Mutating a minibinder against an acyl-CoA synthetase/acetyltransferase

The target is an acyl-CoA synthetase/acetyltransferase from Enterobacterales, or possibly one domain of it.

Target sequence: MSQRGLEALLRPKSIAVIGASDKVGRAGTTMMKNLLSGGFNGPVFPVNPTRNSVSGVFTYPSIDKLPQVPDLAIICTHHRRNLELLEQLGQSGCKAVIVLSAQSEQFQAIKTLCQQYHIRLLGPNSLGLLAPWQGLNASFSPLPVKKRQIGIYLTISSSS

Starting binder sequence: MDFKNLPKYIVEYKLRDDKGDESILPMSDNYLDEKGNVINEYESDDIEKDLKKYITEIKVIPQ

Predicted complex (target, then binder):
Amino acid sequence: MSQRGLEALLRPKSIAVIGASDKVGRAGTTMMKNLLSGGFNGPVFPVNPTRNSVSGVFTYPSIDKLPQVPDLAIICTHHRRNLELLEQLGQSGCKAVIVLSAQSEQFQAIKTLCQQYHIRLLGPNSLGLLAPWQGLNASFSPLPVKKRQIGIYLTISSSS
Amino acid sequence: MDFKNLPKYIVEYKLRDDKGDESILPMSDNYLDEKGNVINEYESDDIEKDLKKYITEIKVIPQ
Repeated sequence: MSQRGLEALLRPKSIAVIGASDKVGRAGTTMMKNLLSGGFNGPVFPVNPTRNSVSGVFTYPSIDKLPQVPDLAIICTHHRRNLELLEQLGQSGCKAVIVLSAQSEQFQAIKTLCQQYHIRLLGPNSLGLLAPWQGLNASFSPLPVKKRQIGIYLTISSSS
Repeated sequence: MDFKNLPKYIVEYKLRDDKGDESILPMSDNYLDEKGNVINEYESDDIEKDLKKYITEIKVIPQ
């Protein structure tokens, strides 16, 4: 994997939300709210084929209509669209993608497409990415930090 | 994804990259089948191997 893909994933300067929504209970709704409230400084490109706006931001009907190649794309649509969207994102030159959900039967095909297009993949089954130092909240957590903060920490030494 | 189906566990991977910047990657691990068979081989594929070297903490949060 290239260093460009790692930078695009961990320090994105622009983010596309594929399947952005205003409907309660959808992943794209939570993702848009978290991104816009989290202090992310770069442009956020909502992609929705039928809506003109989401969360007060103009939408784009499709990936090929985006004004620039996003550093990071977040796929929030139904899992049946995963492979078609990864193909389009790869052809566009997008270098980092978060996949929130997939059927287990798709896992190998998703990995193969990402390897073919040199896409840095986070997922499937990712709940997003948090980078508080840059104000990035690109996540959906069904239960944010409350009284279920008790967990098991496993410390892994990194090379220094 | 339907948010009515909560994951059984959330696994948070904290990374510290070569620039010293920290990121948190929350992942779901709710793909145990009804018979209790482990599907977590897909969990190992959720984090690319070259990212694993940056992991400094793993926190498992039960629901």

Every structure and outcome described here comes from a computed prediction, and none from a measurement.

The first mutant has tyrosine in place of Glu22, isoleucine in place of Leu51 and leucine in place of Ile58. It is a far poorer predicted binder than the starting design, which serves as the reference. In the reference, Glu22 on the binder's second strand makes a backbone hydrogen bond to target Trp133, and Leu51 on its helix rests against target Leu6. Ile58, on its fifth strand, pairs its backbone with target Leu154 and touches target Ile156. The mutant cannot be placed reliably on the target, so its contacts are unknown, and any of the mutations could be responsible.

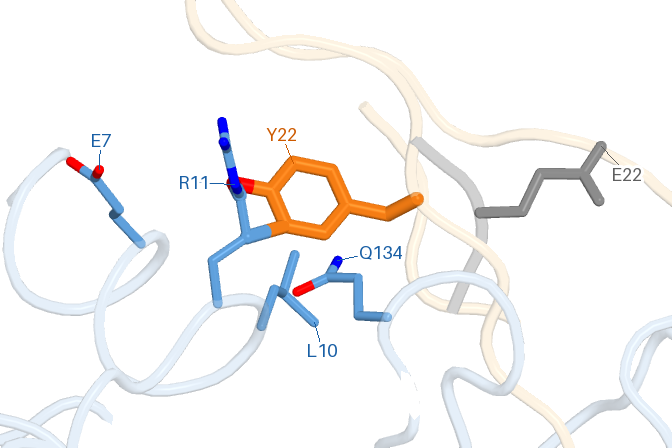
Tyrosine (orange) in place of binder Glu22 (gray), with target Glu7, Leu10, Arg11 and Gln134 in blue. Only one of the repeated predictions is pictured each time, with dashes for its possible hydrogen bonds; the discussion ignores those that don't recur across predictions.

Serine in place of Lys19, arginine in place of Tyr42 and isoleucine in place of Pro62 are together predicted to weaken binding greatly. In the binder's loops, Lys19 forms a salt bridge with target Glu7 while lying near the like charge of target Arg11, and Tyr42 leans on target Ser104 and Phe107. Pro62, on the fifth strand, only grazes target Ile150. No dependable complex emerges. Losing the salt bridge or the aromatic packing could matter, but the effects cannot be separated.

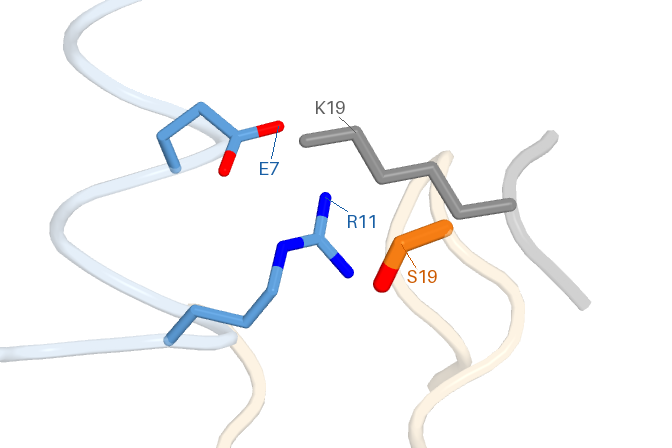
Serine in place of binder Lys19, overlaid on the reference pose beside target Glu7 and Arg11.

Leucine in place of Asp21 is predicted to destabilize the complex. This second-strand aspartate forms a salt bridge with target Arg11 and sits against target Trp133. Leucine could in principle pack against a tryptophan, but it offers an arginine no countercharge. That is a plausible cause, although the mutant's position on the target is uncertain.

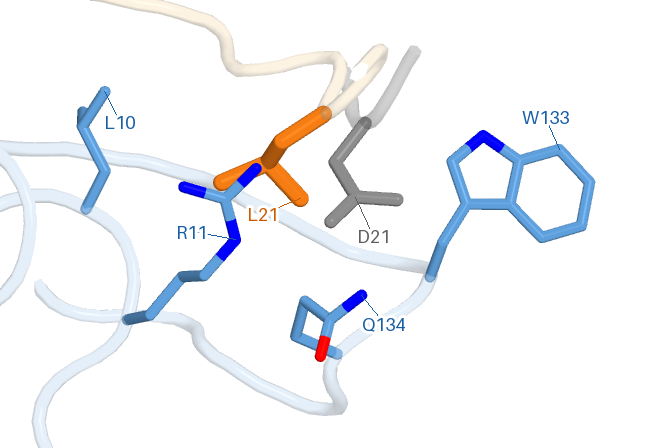
Leucine in place of binder Asp21, with target Leu10, Arg11, Trp133 and Gln134.

With glutamate in place of Asp17, the design is a much poorer predicted binder. Asp17 reaches from the binder's first strand to form its own salt bridge with target Arg11. Glutamate keeps the charge and adds just one methylene group, yet the model no longer finds a convincing fit. This suggests that reach and geometry matter here as well as charge.

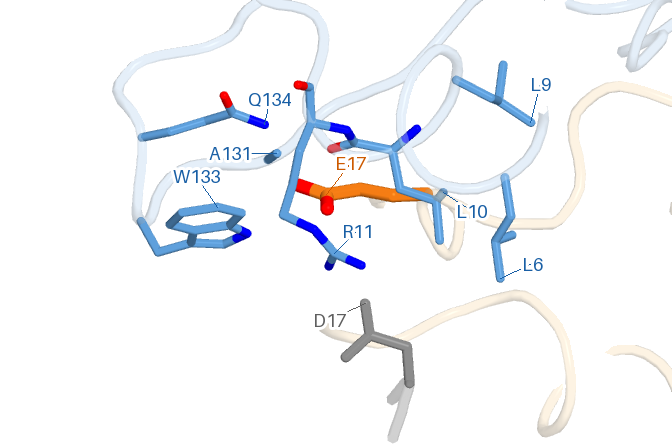
Glutamate in place of binder Asp17, overlaid on the reference pose near target Leu10, Arg11 and Trp133.

Asparagine in place of Ile24 is predicted to weaken binding sharply. Ile24, on the binder's second strand, pairs its backbone with target Leu130 and also packs against that leucine. Asparagine is polar and less inclined to form a strand than the beta-branched isoleucine, so it may undermine both roles. There is no trustworthy model of the mutant complex in which to check this.

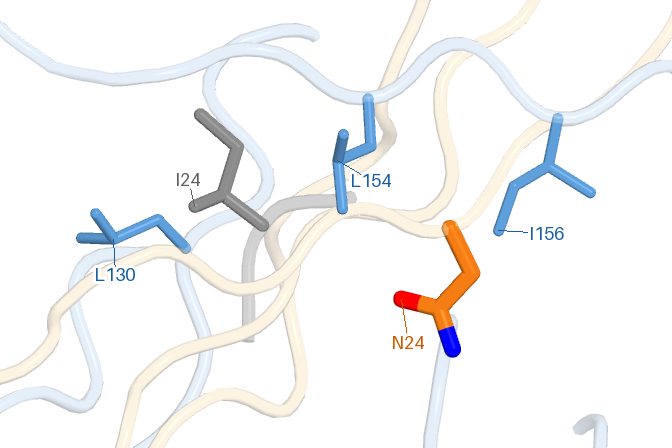
Asparagine in place of binder Ile24, overlaid on the reference pose with target Leu130, Leu154 and Ile156.

Alanine in place of Leu51 is predicted to destabilize the complex severely. The leucine extends from the binder's helix to target Leu6, a distance that alanine's methyl group probably cannot span. Although the mutant has no well-defined placement, this mutation comes alone, so the result points to position 51 itself. The leucine may support the interface, the binder's own fold or both.

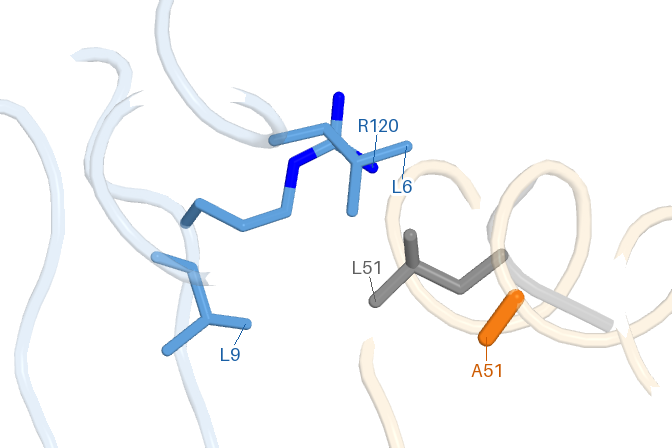
Alanine in place of binder Leu51, with target Leu6, Leu9 and Arg120.

A mutant with valine in place of Asp17, arginine in place of Tyr42 and leucine in place of Ile55 is a far poorer predicted binder. Valine cannot reproduce the aspartate's salt bridge to target Arg11, and arginine puts a flexible, charged chain where a ring meets target Phe107. Binder Ile55 lies in a loop against target Ile156, and leucine changes its shape while keeping it hydrophobic. The bound arrangement is unresolved, as is each mutation's share of the loss.

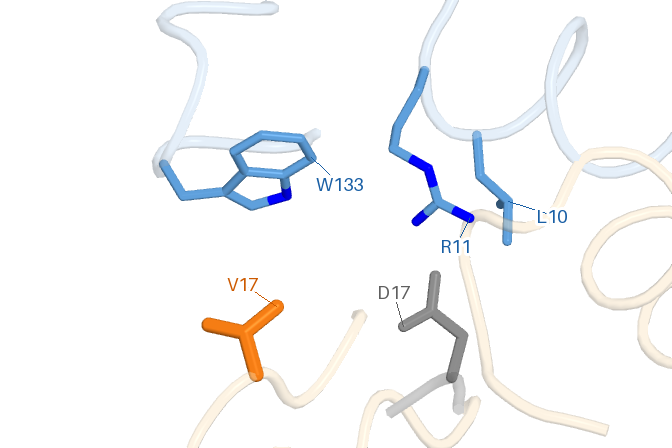
Valine in place of binder Asp17, overlaid on the reference pose with target Leu10, Arg11 and Trp133.

Aspartate in place of Asn5, lysine in place of Pro26 and glutamate in place of Asp46 are together predicted to strengthen binding. Pro26, on the binder's second strand, has a backbone hydrogen bond with target Leu127 and lies against target Leu127 and Gly128. Lys26 keeps that bond, adds backbone hydrogen bonds to target Ser126 and Gly128, and packs against target Leu127 and Leu130. Proline has no backbone amide hydrogen to donate, so replacing it may allow fuller strand pairing, while lysine's long hydrocarbon stem suits the leucines.

Elsewhere, the binder's loop position 5 has no lasting target contact before or after. On the helix, Asp46 has a backbone hydrogen bond with target Gly123, whereas Glu46 merely brushes it. The binder also shifts, bringing its Met27 against that glycine. Position 26 offers an appealing explanation, but this mutant does not isolate it. All three mutations are carried forward in the new reference.

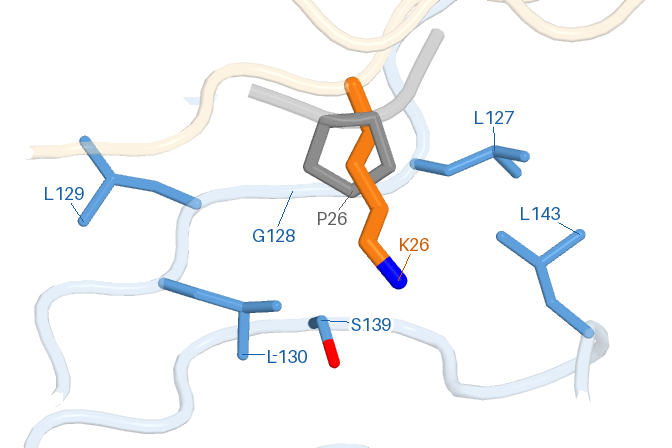
Lysine in place of binder Pro26, with target Leu127, Gly128, Leu129 and Leu130.

Serine in place of Glu48 makes a poorer predicted binder than this new reference. Glu48, on the binder's helix, forms a salt bridge with target Arg120, while serine makes no persistent target contact. As the binder moves, its Tyr31 gains a hydrogen bond to the backbone of target Pro124 and its Ser28 loses its packing against target Leu127. The lost contacts may contribute, as may serine's low tendency to form helices. The mutation is not kept.

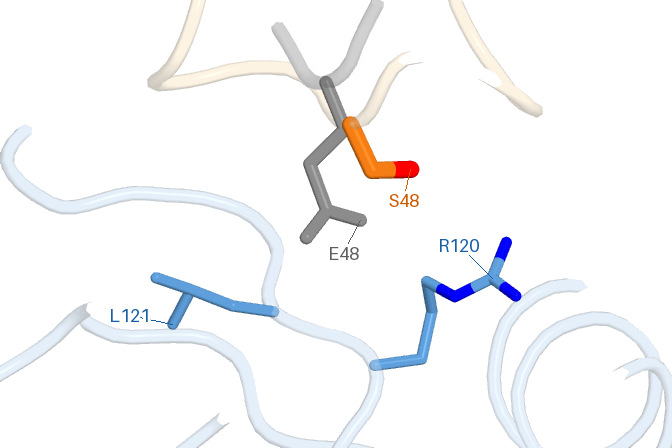
Serine in place of binder Glu48, with target Arg120 and Leu121.

Combining alanine in place of Lys19, leucine in place of Met27 and isoleucine in place of Leu51 is predicted to destabilize the complex greatly. Alanine removes the charge that pairs with target Glu7. Met27, on the binder's second strand, fits against target Leu122, Gly123 and Ser126, where a branched leucine may be less adaptable. Binder Leu51 only skims target Leu6 and Arg120 in this reference. Without a credible bound structure, the cause remains open.

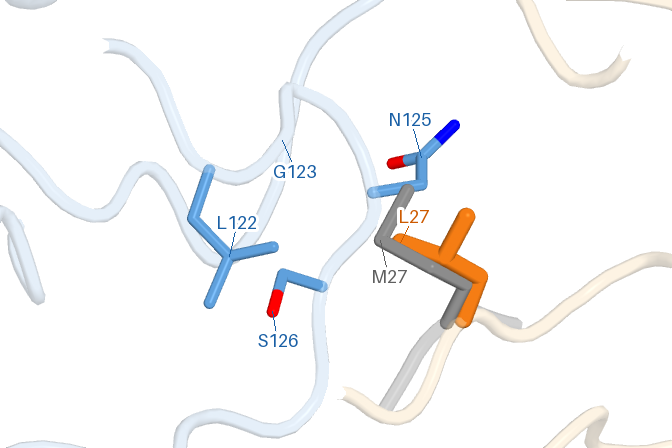
Leucine in place of binder Met27, overlaid on the reference pose with target Leu122, Gly123, Asn125 and Ser126.

Valine in place of Asp21 is predicted to weaken binding by a wide margin. The aspartate still engages target Arg11 and Trp133 in the reference, and the mutant finds no clear seat on the target. Valine generally suits strands, but like leucine it is uncharged. Both results fit the idea that this position needs to pair with the arginine.

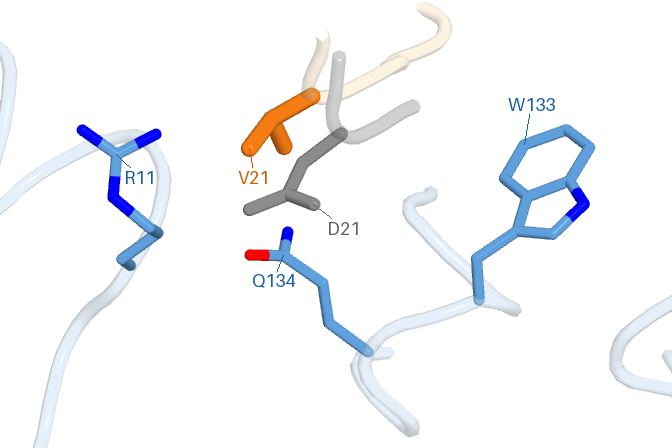
Valine in place of binder Asp21, with target Arg11, Trp133 and Gln134.

Lysine in place of Tyr54 gives a much poorer predicted binder. This tyrosine on the binder's helix makes only glancing contact with target Leu6, too little to explain the loss, and the mutant's own contacts cannot be established. The ring may help hold the binder in shape, or a charge may be unwelcome beside the target's leucine.

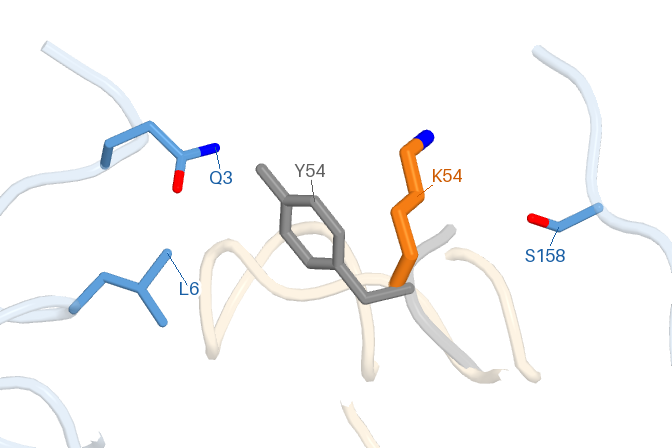
Lysine in place of binder Tyr54, overlaid on the reference pose with target Gln3, Leu6 and Ser158.

Threonine in place of Glu22, leucine in place of Ile55 and arginine in place of Lys59 are jointly predicted to destabilize the complex severely. Binder Glu22 makes its backbone hydrogen bond to target Trp133, but Ile55 in the loop and Lys59 on the fifth strand have no consistent target contact in this reference. The mutant cannot be positioned with confidence, and these sparse contacts do not account for so large a change.

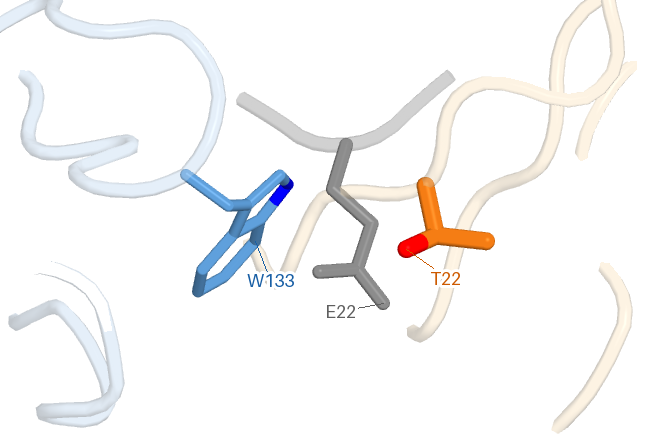
Threonine in place of binder Glu22, with target Trp133.

Glutamine in place of Glu48 is predicted to strengthen binding greatly, and this mutant becomes the reference. Like serine, glutamine gives up the salt bridge to target Arg120 and has no regular target contact. Here, however, the binder resettles with its Glu41 against target Phe107, its Tyr42 against target Pro124 and its Leu51 against target Leu6. Losing the charge cannot be the whole explanation, since serine loses it too. Glutamine retains glutamate's size and suits a helix better than serine does, so it may preserve the local structure while allowing a better fit elsewhere.

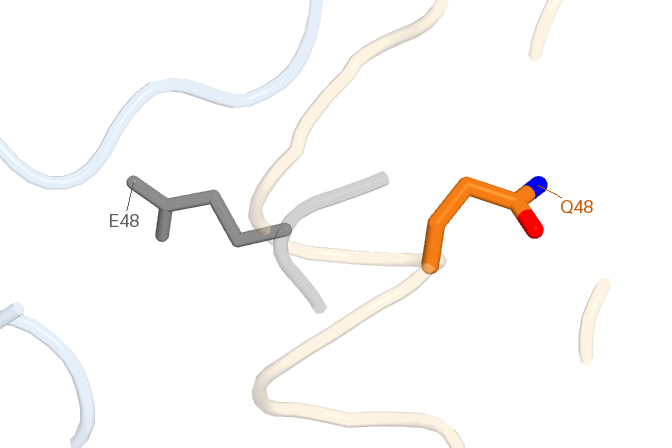
Glutamine in place of binder Glu48, with the previous binder overlaid on the new pose and no target residue near enough to draw.

With valine in place of Thr56, the design is a poorer predicted binder. Thr56, on the binder's fifth strand, lightly touches target Ile156. Valine exchanges the hydroxyl for a methyl group and keeps no stable contact. The binder shifts so that its Leu6 meets target Phe140, and its Ser28 packs against target Asn125 and hydrogen bonds to that residue's backbone. Meanwhile binder Asp29 loses its hydrogen bond and packing with target Asn125, and binder Glu41 leaves target Phe107. These losses apparently outweigh the gains, and threonine stays.

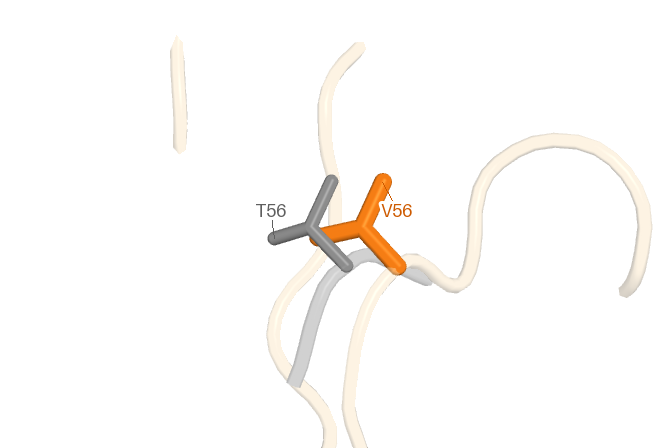
Valine in place of binder Thr56, with no target residue near enough to draw.

Serine in place of Lys26 is predicted to weaken binding. Serine keeps the backbone hydrogen bonds to target Ser126, Leu127 and Gly128 and still touches Leu127, but it no longer reaches target Leu130. In the accompanying shift, binder Asp29 loses its packing against target Asn125. Because the backbone bonds survive, the result suggests that lysine's long side chain makes a contribution of its own.

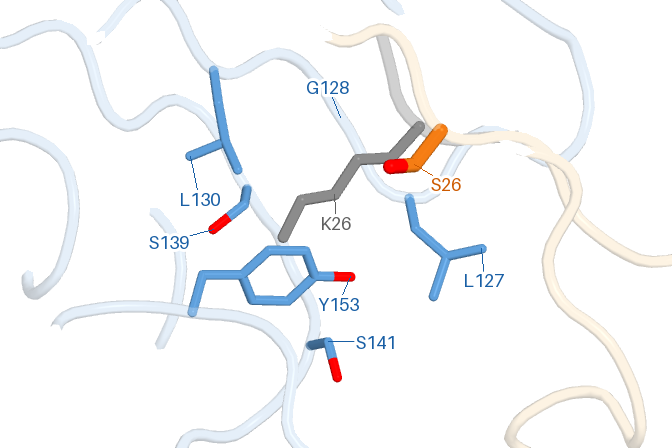
Serine in place of binder Lys26, with target Leu127, Gly128, Leu130 and Ser139.

The best design overall has aspartate in place of Asn5, lysine in place of Pro26, glutamate in place of Asp46 and glutamine in place of Glu48. It is a far better predicted binder than the starting design, and its interface is modelled with confidence.

Final binder sequence: MDFKDLPKYIVEYKLRDDKGDESILKMSDNYLDEKGNVINEYESDEIQKDLKKYITEIKVIPQ

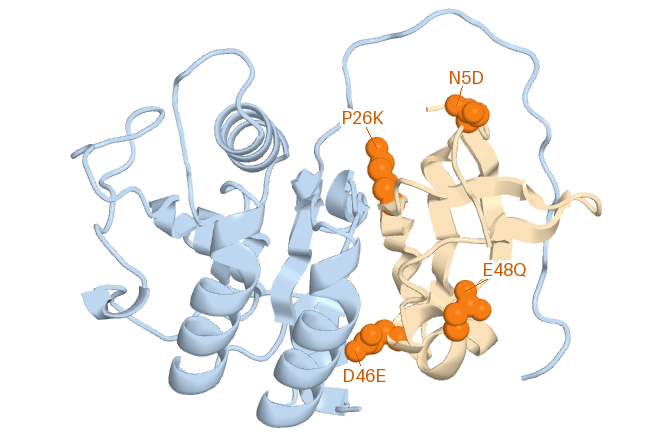
The whole final complex, with the target pale blue, the binder pale orange and the side chains that differ from the start as orange spheres.

The predictions favor a binder whose residues 24 to 28 pair their backbone with the target's stretch from Asn125 to Leu130. On the binder, this goes with a hydrophobic, strand-forming Ile24, with Leu25 and Met27 against target Leu122, and with a residue such as lysine at 26 that offers both an amide hydrogen and enough length to reach target Leu130. Asparagine at 24 and serine at 26 are disfavored.

Around target Arg11, the predictions favor short acidic side chains at binder positions 17 and 21. Avoid hydrophobic replacements at 21, and even the longer glutamate at 17. Binder Lys19 pairs with target Glu7 and binder Tyr42 meets target Phe107, although neither is tested alone.

On the binder's helix, the predictions favor a full-sized leucine at 51 against target Leu6, tyrosine over lysine at 54, and neutral glutamine over glutamate or serine at 48. On the fifth strand they prefer threonine to valine at 56. Positions 48, 54 and 56 have little direct contact with the target in the best design, so a side chain that scarcely meets the target should not be assumed free to change.